# Mutating a minibinder against a THAP4-like β-barrel

The target is a THAP4-like heme-binding beta-barrel domain-containing protein from Actinomycetaceae.

Target sequence: MIVIPADLPARLAPLAWMLGTWKGWGMRAVAGDAPDTAVIEEIRAEIRGEQMLFTTSVYEGVPARDAQIDPTWDAPTGLSLIGSGELLWEETAYVSVMPSTGEPPLPGQYAPREFTASSAMTNGLAVLWAGVGVGPRVQMVSDAIARGAGAEDVQHLGRMYGLVAGELMWTQERTLAGAETEVEYSGRLMRTAQATTESGEEIDGIDHDTEDGFLV

Starting binder: MRLDKDTYVTLFVSKDSNGKIVLAFLQFFSQKGNKYKLLKAFFADIDKDSDIYPSYKFGGILAVIKAKPLNDDGDYEYSVEFYDDKGNLL

Predicted starting complex, target first:
Amino acid sequence: MIVIPADLPARLAPLAWMLGTWKGWGMRAVAGDAPDTAVIEEIRAEIRGEQMLFTTSVYEGVPARDAQIDPTWDAPTGLSLIGSGELLWEETAYVSVMPSTGEPPLPGQYAPREFTASSAMTNGLAVLWAGVGVGPRVQMVSDAIARGAGAEDVQHLGRMYGLVAGELMWTQERTLAGAETEVEYSGRLMRTAQATTESGEEIDGIDHDTEDGFLV
Amino acid sequence: MRLDKDTYVTLFVSKDSNGKIVLAFLQFFSQKGNKYKLLKAFFADIDKDSDIYPSYKFGGILAVIKAKPLNDDGDYEYSVEFYDDKGNLL
Repeated sequence: MIVIPADLPARLAPLAWMLGTWKGWGMRAVAGDAPDTAVIEEIRAEIRGEQMLFTTSVYEGVPARDAQIDPTWDAPTGLSLIGSGELLWEETAYVSVMPSTGEPPLPGQYAPREFTASSAMTNGLAVLWAGVGVGPRVQMVSDAIARGAGAEDVQHLGRMYGLVAGELMWTQERTLAGAETEVEYSGRLMRTAQATTESGEEIDGIDHDTEDGFLV
Repeated sequence: MRLDKDTYVTLFVSKDSNGKIVLAFLQFFSQKGNKYKLLKAFFADIDKDSDIYPSYKFGGILAVIKAKPLNDDGDYEYSVEFYDDKGNLL
């Protein structure tokens, strides 16, 4: 169930499905041909004026003794079998949805909505993003990357999020200088808290697409 | 789902209030034993007038079948997307 905050700026409505606090598990690429490792992921999406404050924290995952990673685990299952280790990576982003420029969509259709974002990451990158949201899915790419001293030479980042079977699923690809694009992260997260106002109040709202969360 | 002995694919779907599939998330893994390396992951947008049917594997290829009703008499327009073992659309 998606709860729409009472003070939701109209411009943020296309991304309101992302609001709230999310926790889950995923996979992280390791250098070379080594197998991916498990991670624990947390995402918080909050209203900040006319923008969405979107924060991500990724922790080393510590599978329970004898657990073997199964890529089909849902978020609750992964969380029950994988503990949190040390913080690996963190991002803070501010997201702005651009004004609508088209005619209203036909019933049952979503109009694409462009958005921009700016973020800072603990890995030494600051990124300007360009993206598009279509219903319960967003796609975004790095428009510009500033790299701090000692940071990896990242030339491009690509990211997608979607609400699938009630879980926030996402993936990030990156392109290092001189290398091909590779998947860096993927994951699936369950909602752990509903959206709140900037004052911290929880607000009941009109559900937008609660049935989108069911898995076949 | 296993495409071949070294490749594994997951497919997750989202449905609208009428039970129609509207979004899919695919992950393509290199698999050796119980170890995985994710090669590609992406969302596949589903035409609101289409359904996804069961996927088929053949060699290193995943076929994702979509069907769009042409009328209420059970006639369909079929389409298929093919992905290689690295998750690229062919």

All structures and changes in binding described here are computed predictions, not measurements.

## Round 1

What happens when the starting binder takes S14I in strand 2 and L38K in strand 4?

It becomes a far poorer predicted binder, so the starting design remains the template for further mutations. Binder Ser14 originally touches target Val164, while Leu38 rests against target Val183 and Ser186 and hydrogen-bonds through its backbone to Asp36. The mutant cannot be placed reliably. A charged lysine may suit the valine's surface badly, but the bulkier Ile14 could also contribute.

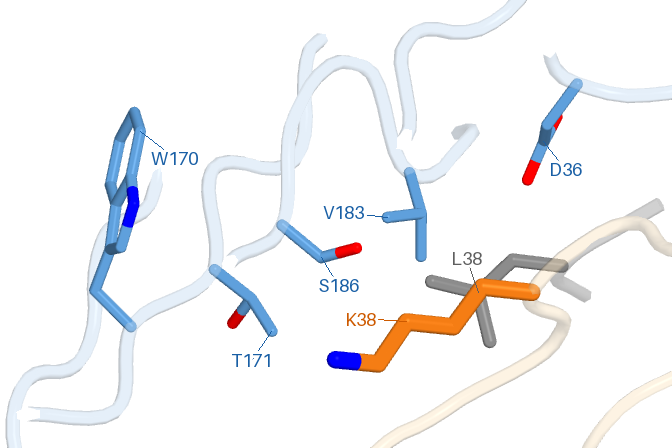
L38K near target Asp36, Val183 and Ser186, with the old side chain gray, the new one orange and target residues blue. In every panel, a dashed line is a polar contact in that particular model; the discussion ignores those that don't recur across predictions.

## Round 2

How does the template respond to V22L, Y36E, K37R and D45V?

The mutant comes out behind in the prediction and is dropped, its position on the target uncertain. Binder Val22 has no steady contact, but the other three, all in strand 4, do. Tyr36 lies against target Pro71, Lys37 forms a salt bridge with target Asp36, and Asp45 forms another with target Arg137. Valine cannot keep that last bridge, and Glu36 would bring negative charge near target Asp36; either could be costly.

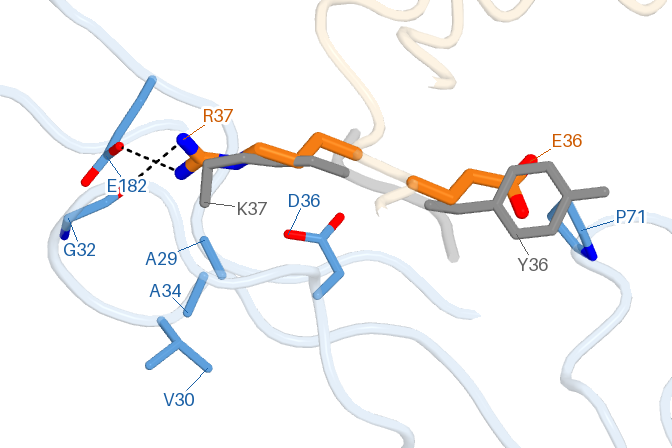
K37R and Y36E beside target Val30, Gly32, Ala34, Asp36, Pro71 and Glu182.

## Round 3

What follows from D16N, Y36M and F43Y?

The prediction is about level, and the template stays. Binder loop position 16 makes no steady contact either way. Met36 preserves the backbone pairing with target Asp36 and the contact with Pro71, suggesting that a ring is dispensable here. In strand 4, the binder's Tyr43 adds hydrogen bonds to the backbone of target Gly162 and Met169, with no net benefit in this combination.

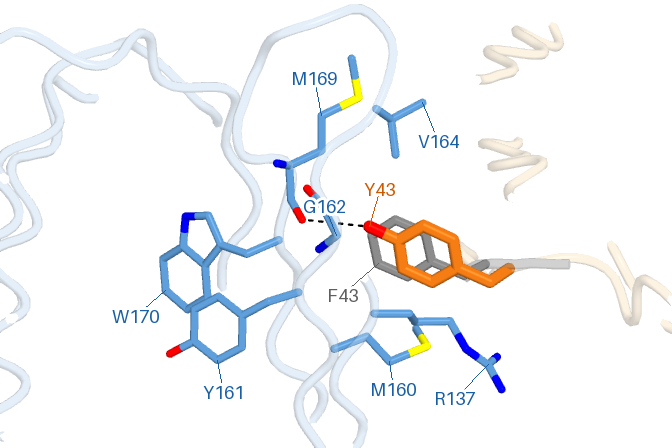
F43Y among target Arg137, Met160, Gly162, Val164 and Met169.

## Round 4

How do L38I, K40F and F42K, all in strand 4, affect the design?

It scores far below the template and is discarded, with no dependable model of the complex. Phe40 cannot reproduce binder Lys40's salt bridge to target Glu173, and β-branched Ile38 may fit against target Val183 less well than leucine. Binder Phe42 only grazes target Met160. The three effects cannot be separated.

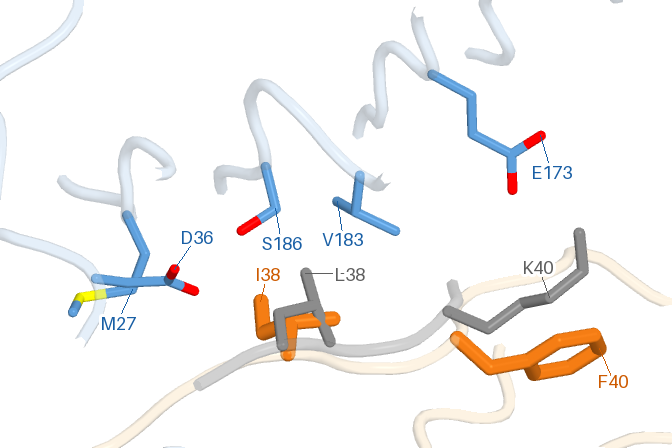
L38I and K40F with target Asp36, Glu173, Val183 and Ser186.

## Round 5

Where do D16N, Q27M and L38Y leave the binder?

By the model, it is far less likely to bind, and none of the mutations is kept. No clear binding arrangement emerges. In strand 3, methionine gives up binder Gln27's hydrogen bond to target Ser186, while tyrosine may be too large for Leu38's place by target Val183. D16N is a weaker suspect, having been tolerated in round 3.

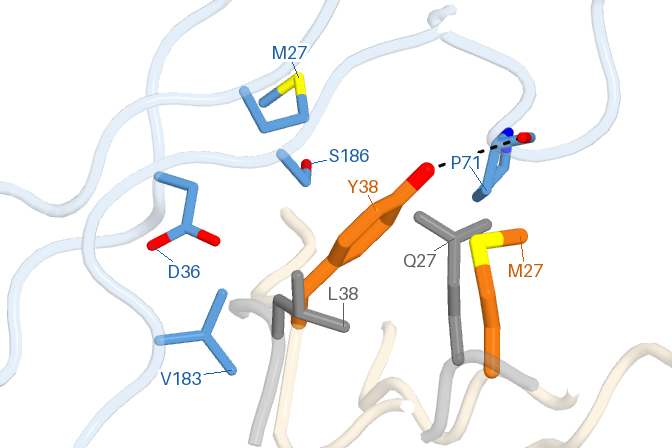
L38Y and Q27M near target Met27, Asp36, Val183 and Ser186.

## Round 6

What does F43Y do alone?

It gives a better predicted binder, which becomes the template. Binder Phe43 lies on a patch formed by target Arg137, Met160, Tyr161, Gly162, Val164 and Met169. Tyrosine retains much of that packing and hydrogen-bonds to the Gly162 backbone, plausibly because its hydroxyl reaches a polar group that phenylalanine cannot satisfy.

Elsewhere, binder Tyr8 meets target Pro71 and Thr10 meets target Phe214, while some contacts lapse, including Gln27's bond to target Ser186. The other mutations in round 3 may have masked the benefit.

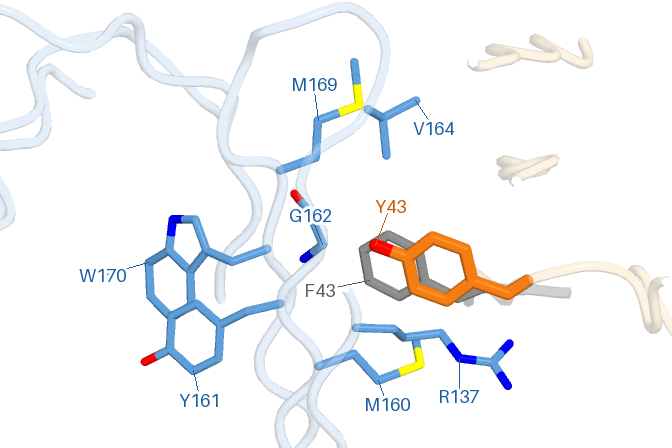
F43Y against target Arg137, Met160, Tyr161, Gly162 and Val164.

## Round 7

What is the effect of Q31V, L38K, Y43F and G60D together?

The design comes out far behind in the prediction, so the template holds. The model finds no convincing placement. Binder Gln31 and Gly60 have no steady target contacts, though changing them could affect the fold. Y43F removes the hydroxyl just gained, and L38K again puts a charge where leucine meets target Val183. Leu38 looks increasingly important, although it has not been mutated alone.

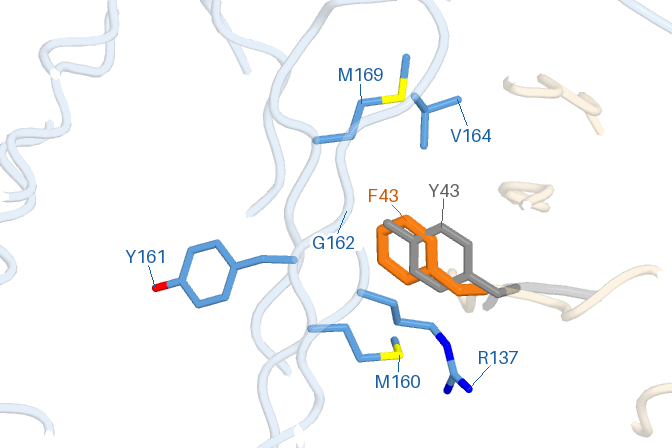
Y43F beside target Arg137, Gly162, Val164 and Met169.

## Round 8

How does a design with M1V, F29M and P54G compare?

It is a much poorer predicted binder and is set aside, its docking unresolved. In the template, Phe29 of strand 3 sits against target Met27 and Pro71, and flexible methionine may replace that flat ring poorly. Binder Met1 and Pro54 merely brush target Phe214 and Leu215, respectively, but trading proline for glycine could also loosen a loop.

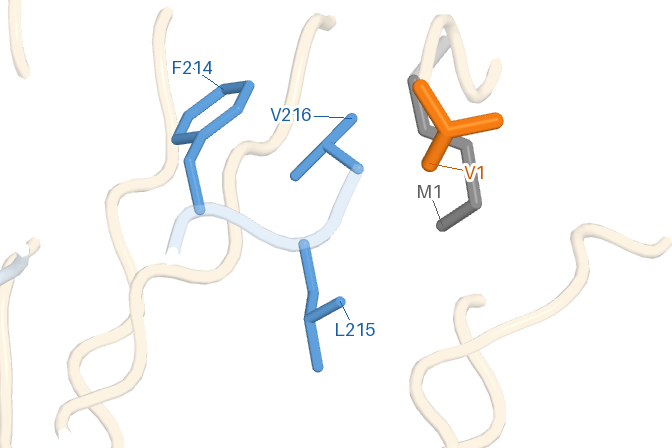
M1V near target Phe214, Leu215 and Val216.

## Round 9

What does the single mutation F29Y change?

The design scores about the same as the template and is not adopted. Binder Tyr29 stays against target Pro71 but loses Met27, and the contact between binder Thr10 and target Phe214 also goes. The new hydroxyl finds no steady hydrogen-bond partner on the target, which fits a tolerated but unrewarded substitution.

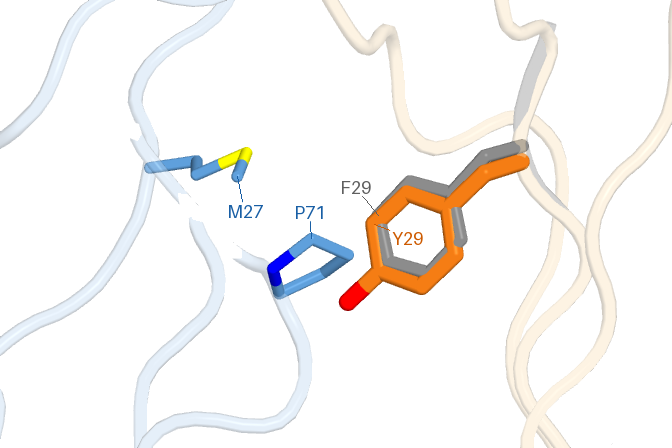
F29Y with target Met27 and Pro71.

## Round 10

What comes of M1R in strand 1 and Y8V in strand 2?

The pair makes binding less likely, by the model, and the template is unchanged. Binder Arg1 lies against target Phe214 and Leu215, and binder Arg2 gains a backbone pairing with target Val216. Val8, however, loses the contact that Tyr8 makes with target Pro71, probably because it is too short. That loss may outweigh the additions at the target's C-terminus.

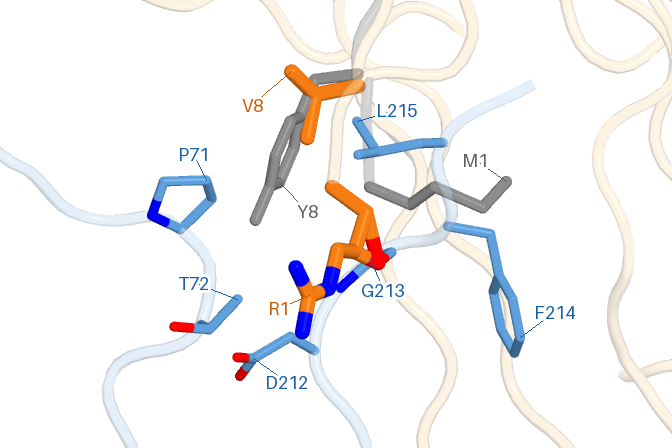
M1R and Y8V near target Pro71, Thr72, Phe214 and Leu215.

## Round 11

How does the binder fare with F12R in strand 2 and K37R in strand 4?

It comes out ahead in the prediction, and both mutations enter the template. Binder Lys37 hydrogen-bonds to the backbone of target Val30 and Ala34. Arg37 adds Gly32 and moves the salt bridge from target Asp36 to Glu182, its broad guanidinium group apparently suiting this loop. Binder Lys40 also regains its bridge to target Glu173.

Like the phenylalanine before it, binder Arg12 touches target Met169. It also reaches Val164, but puts a positive charge close to target Arg188. Neither mutation is isolated, so the credit cannot be divided.

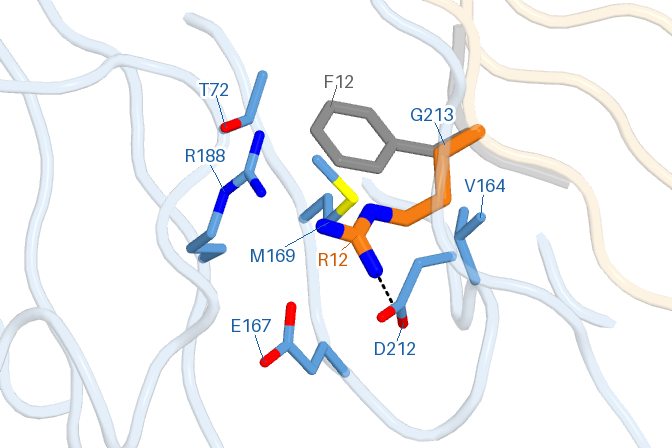
F12R among target Val164, Glu167, Met169 and Arg188.

## Round 12

What results from M1Q, S17G and Y36K?

The mutant scores far below the template and is dropped; its modelled position is unreliable. Binder Met1 bonds to target Glu180 through its backbone, and loop residue Ser17 hardly reaches target Asp207. Suspicion falls more on binder position 36, where tyrosine and methionine both cover target Pro71, whereas glutamate and now lysine accompany losses. Charge may be unwelcome there, though other mutations are present each time.

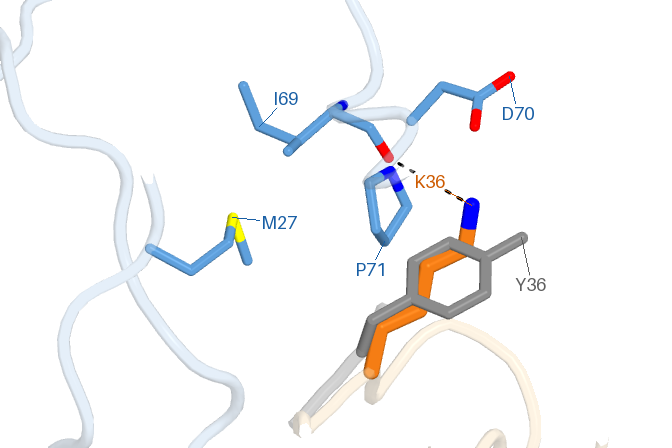
Y36K beside target Met27, Ile69, Asp70 and Pro71.

## Round 13

What do L23M in strand 3 and A41S in strand 4 do?

They leave predicted binding essentially unchanged and are not kept. Both original residues touch the target only lightly. Binder Met23 settles against target Pro136, and Ser41 hydrogen-bonds to target Thr171. Binder Arg12 gains a salt bridge to target Asp209, while Tyr43 loses contact with target Val164, so gains and losses may cancel.

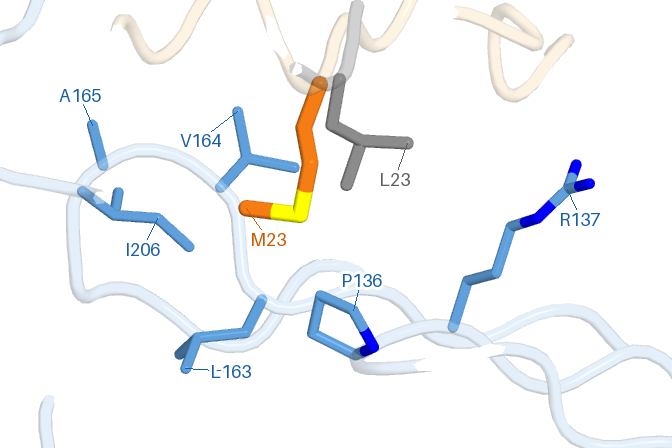
L23M near target Pro136, Arg137, Leu163 and Val164.

## Round 14

How does the combination of N18P, Y43F and D47P turn out?

It is more likely to bind, by the model, and becomes the template. Binder Phe43 gives up tyrosine's hydrogen bonds to the backbone of target Gly162 and Met169 but covers the same patch. Binder positions 18, in a loop, and 47, in strand 4, make no steady target contact before or after. Elsewhere, binder Met1 and Leu11 engage target Val216.

Contacts at the mutated sites do not explain the gain. The prolines may stiffen the binder, and round 6 cautions against crediting Y43F itself.

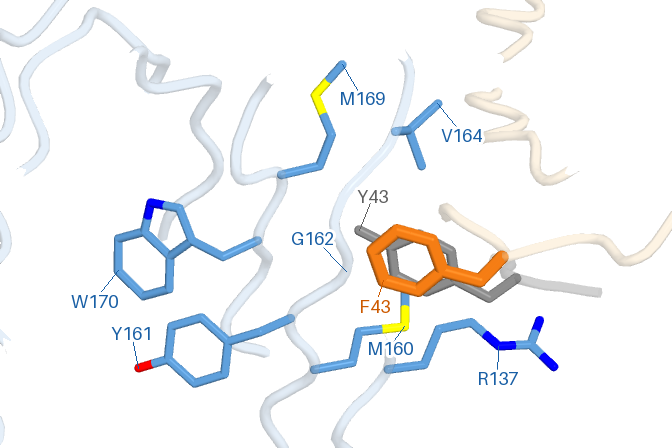
Y43F among target Arg137, Met160, Gly162, Val164 and Met169.

## Round 15

What happens with F25L in strand 3 and A67V in strand 6?

The prediction is roughly a tie, so the template stands. Binder Phe25 touches target Val164 and Met169, while the smaller Leu25 keeps only Met169, which suggests that a nonpolar contact there is enough. Binder position 67 has no steady target partner as either residue.

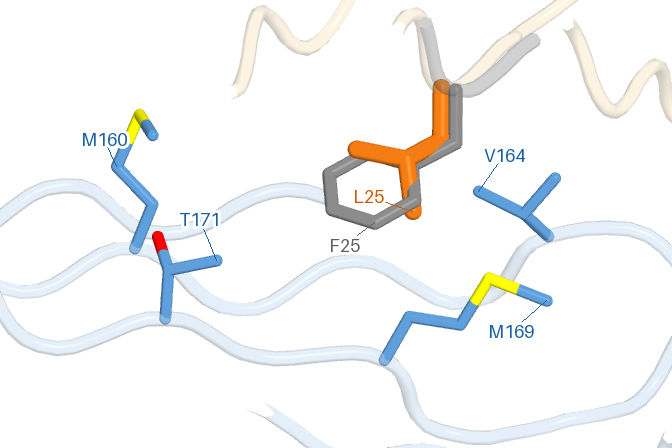
F25L with target Met160, Val164, Met169 and Thr171.

## Round 16

Where do I21T, F29Y, I52K and Y53F take the design?

It scores above the template, and all four mutations are kept. Binder Tyr29 touches target Met27 and Pro71 just as phenylalanine does, and F29Y alone is neutral in round 9. Binder position 21 in strand 3 and loop positions 52 and 53 have no steady target contacts in either version. Binder Leu23 gains target Arg137, while Met1 loses its backbone pairing with target Val216. These shifts offer no clear explanation; an effect on the binder's own fold is possible.

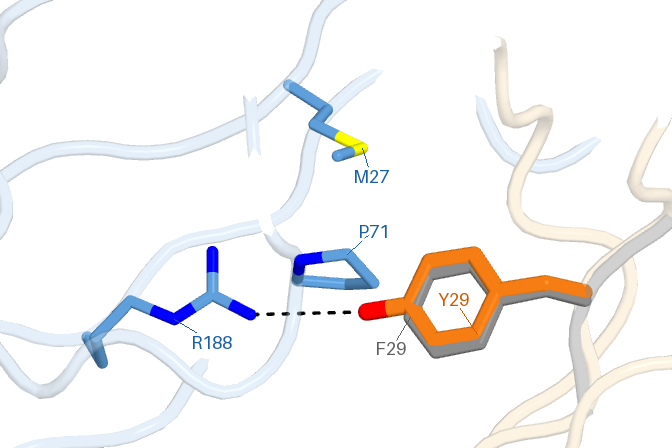
F29Y near target Met27, Pro71 and Arg188.

## What this target wants from a binder

The best design comes from round 16 and is a far better predicted binder than the start, with a confidently modelled interface. It carries F12R, N18P, I21T, F29Y, K37R, D47P, I52K and Y53F.

Final binder: MRLDKDTYVTLRVSKDSPGKTVLAFLQFYSQKGNKYRLLKAFFADIPKDSDKFPSYKFGGILAVIKAKPLNDDGDYEYSVEFYDDKGNLL

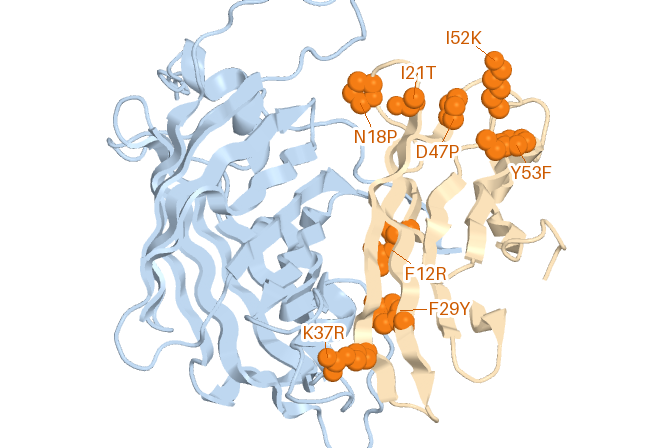
The whole final complex, with the target pale blue, the binder pale orange and side chains that differ from the start as orange spheres.

The predictions favor an interface built on binder strand 4. Position 36 suits a large uncharged side chain over target Pro71, and arginine at 37 reaches both the target's Val30–Ala34 loop and Glu182. Leucine is favored at 38, beside target Val183, and an aromatic ring at 43, by target Met160 and Val164. Tyrosine wins the only isolated comparison at 43, although the best design has phenylalanine. Binder Lys40 and Asp45 complement the charges of target Glu173 and Arg137.

On neighboring strands, the predictions favor rings at binder positions 8 and 29 around target Pro71, and a nonpolar residue at 25 against target Met169. In the final model, binder Arg12 forms a salt bridge with target Glu167, while binder Leu11, Val13 and Lys15 pair their backbones with target Val216, Phe214 and Asp212.

The predictions argue against replacing binder Leu38, putting a charge at 36, removing the rings at 8 or 29, or making 40 or 45 nonpolar. Each of these warnings is an inference from rounds with several mutations.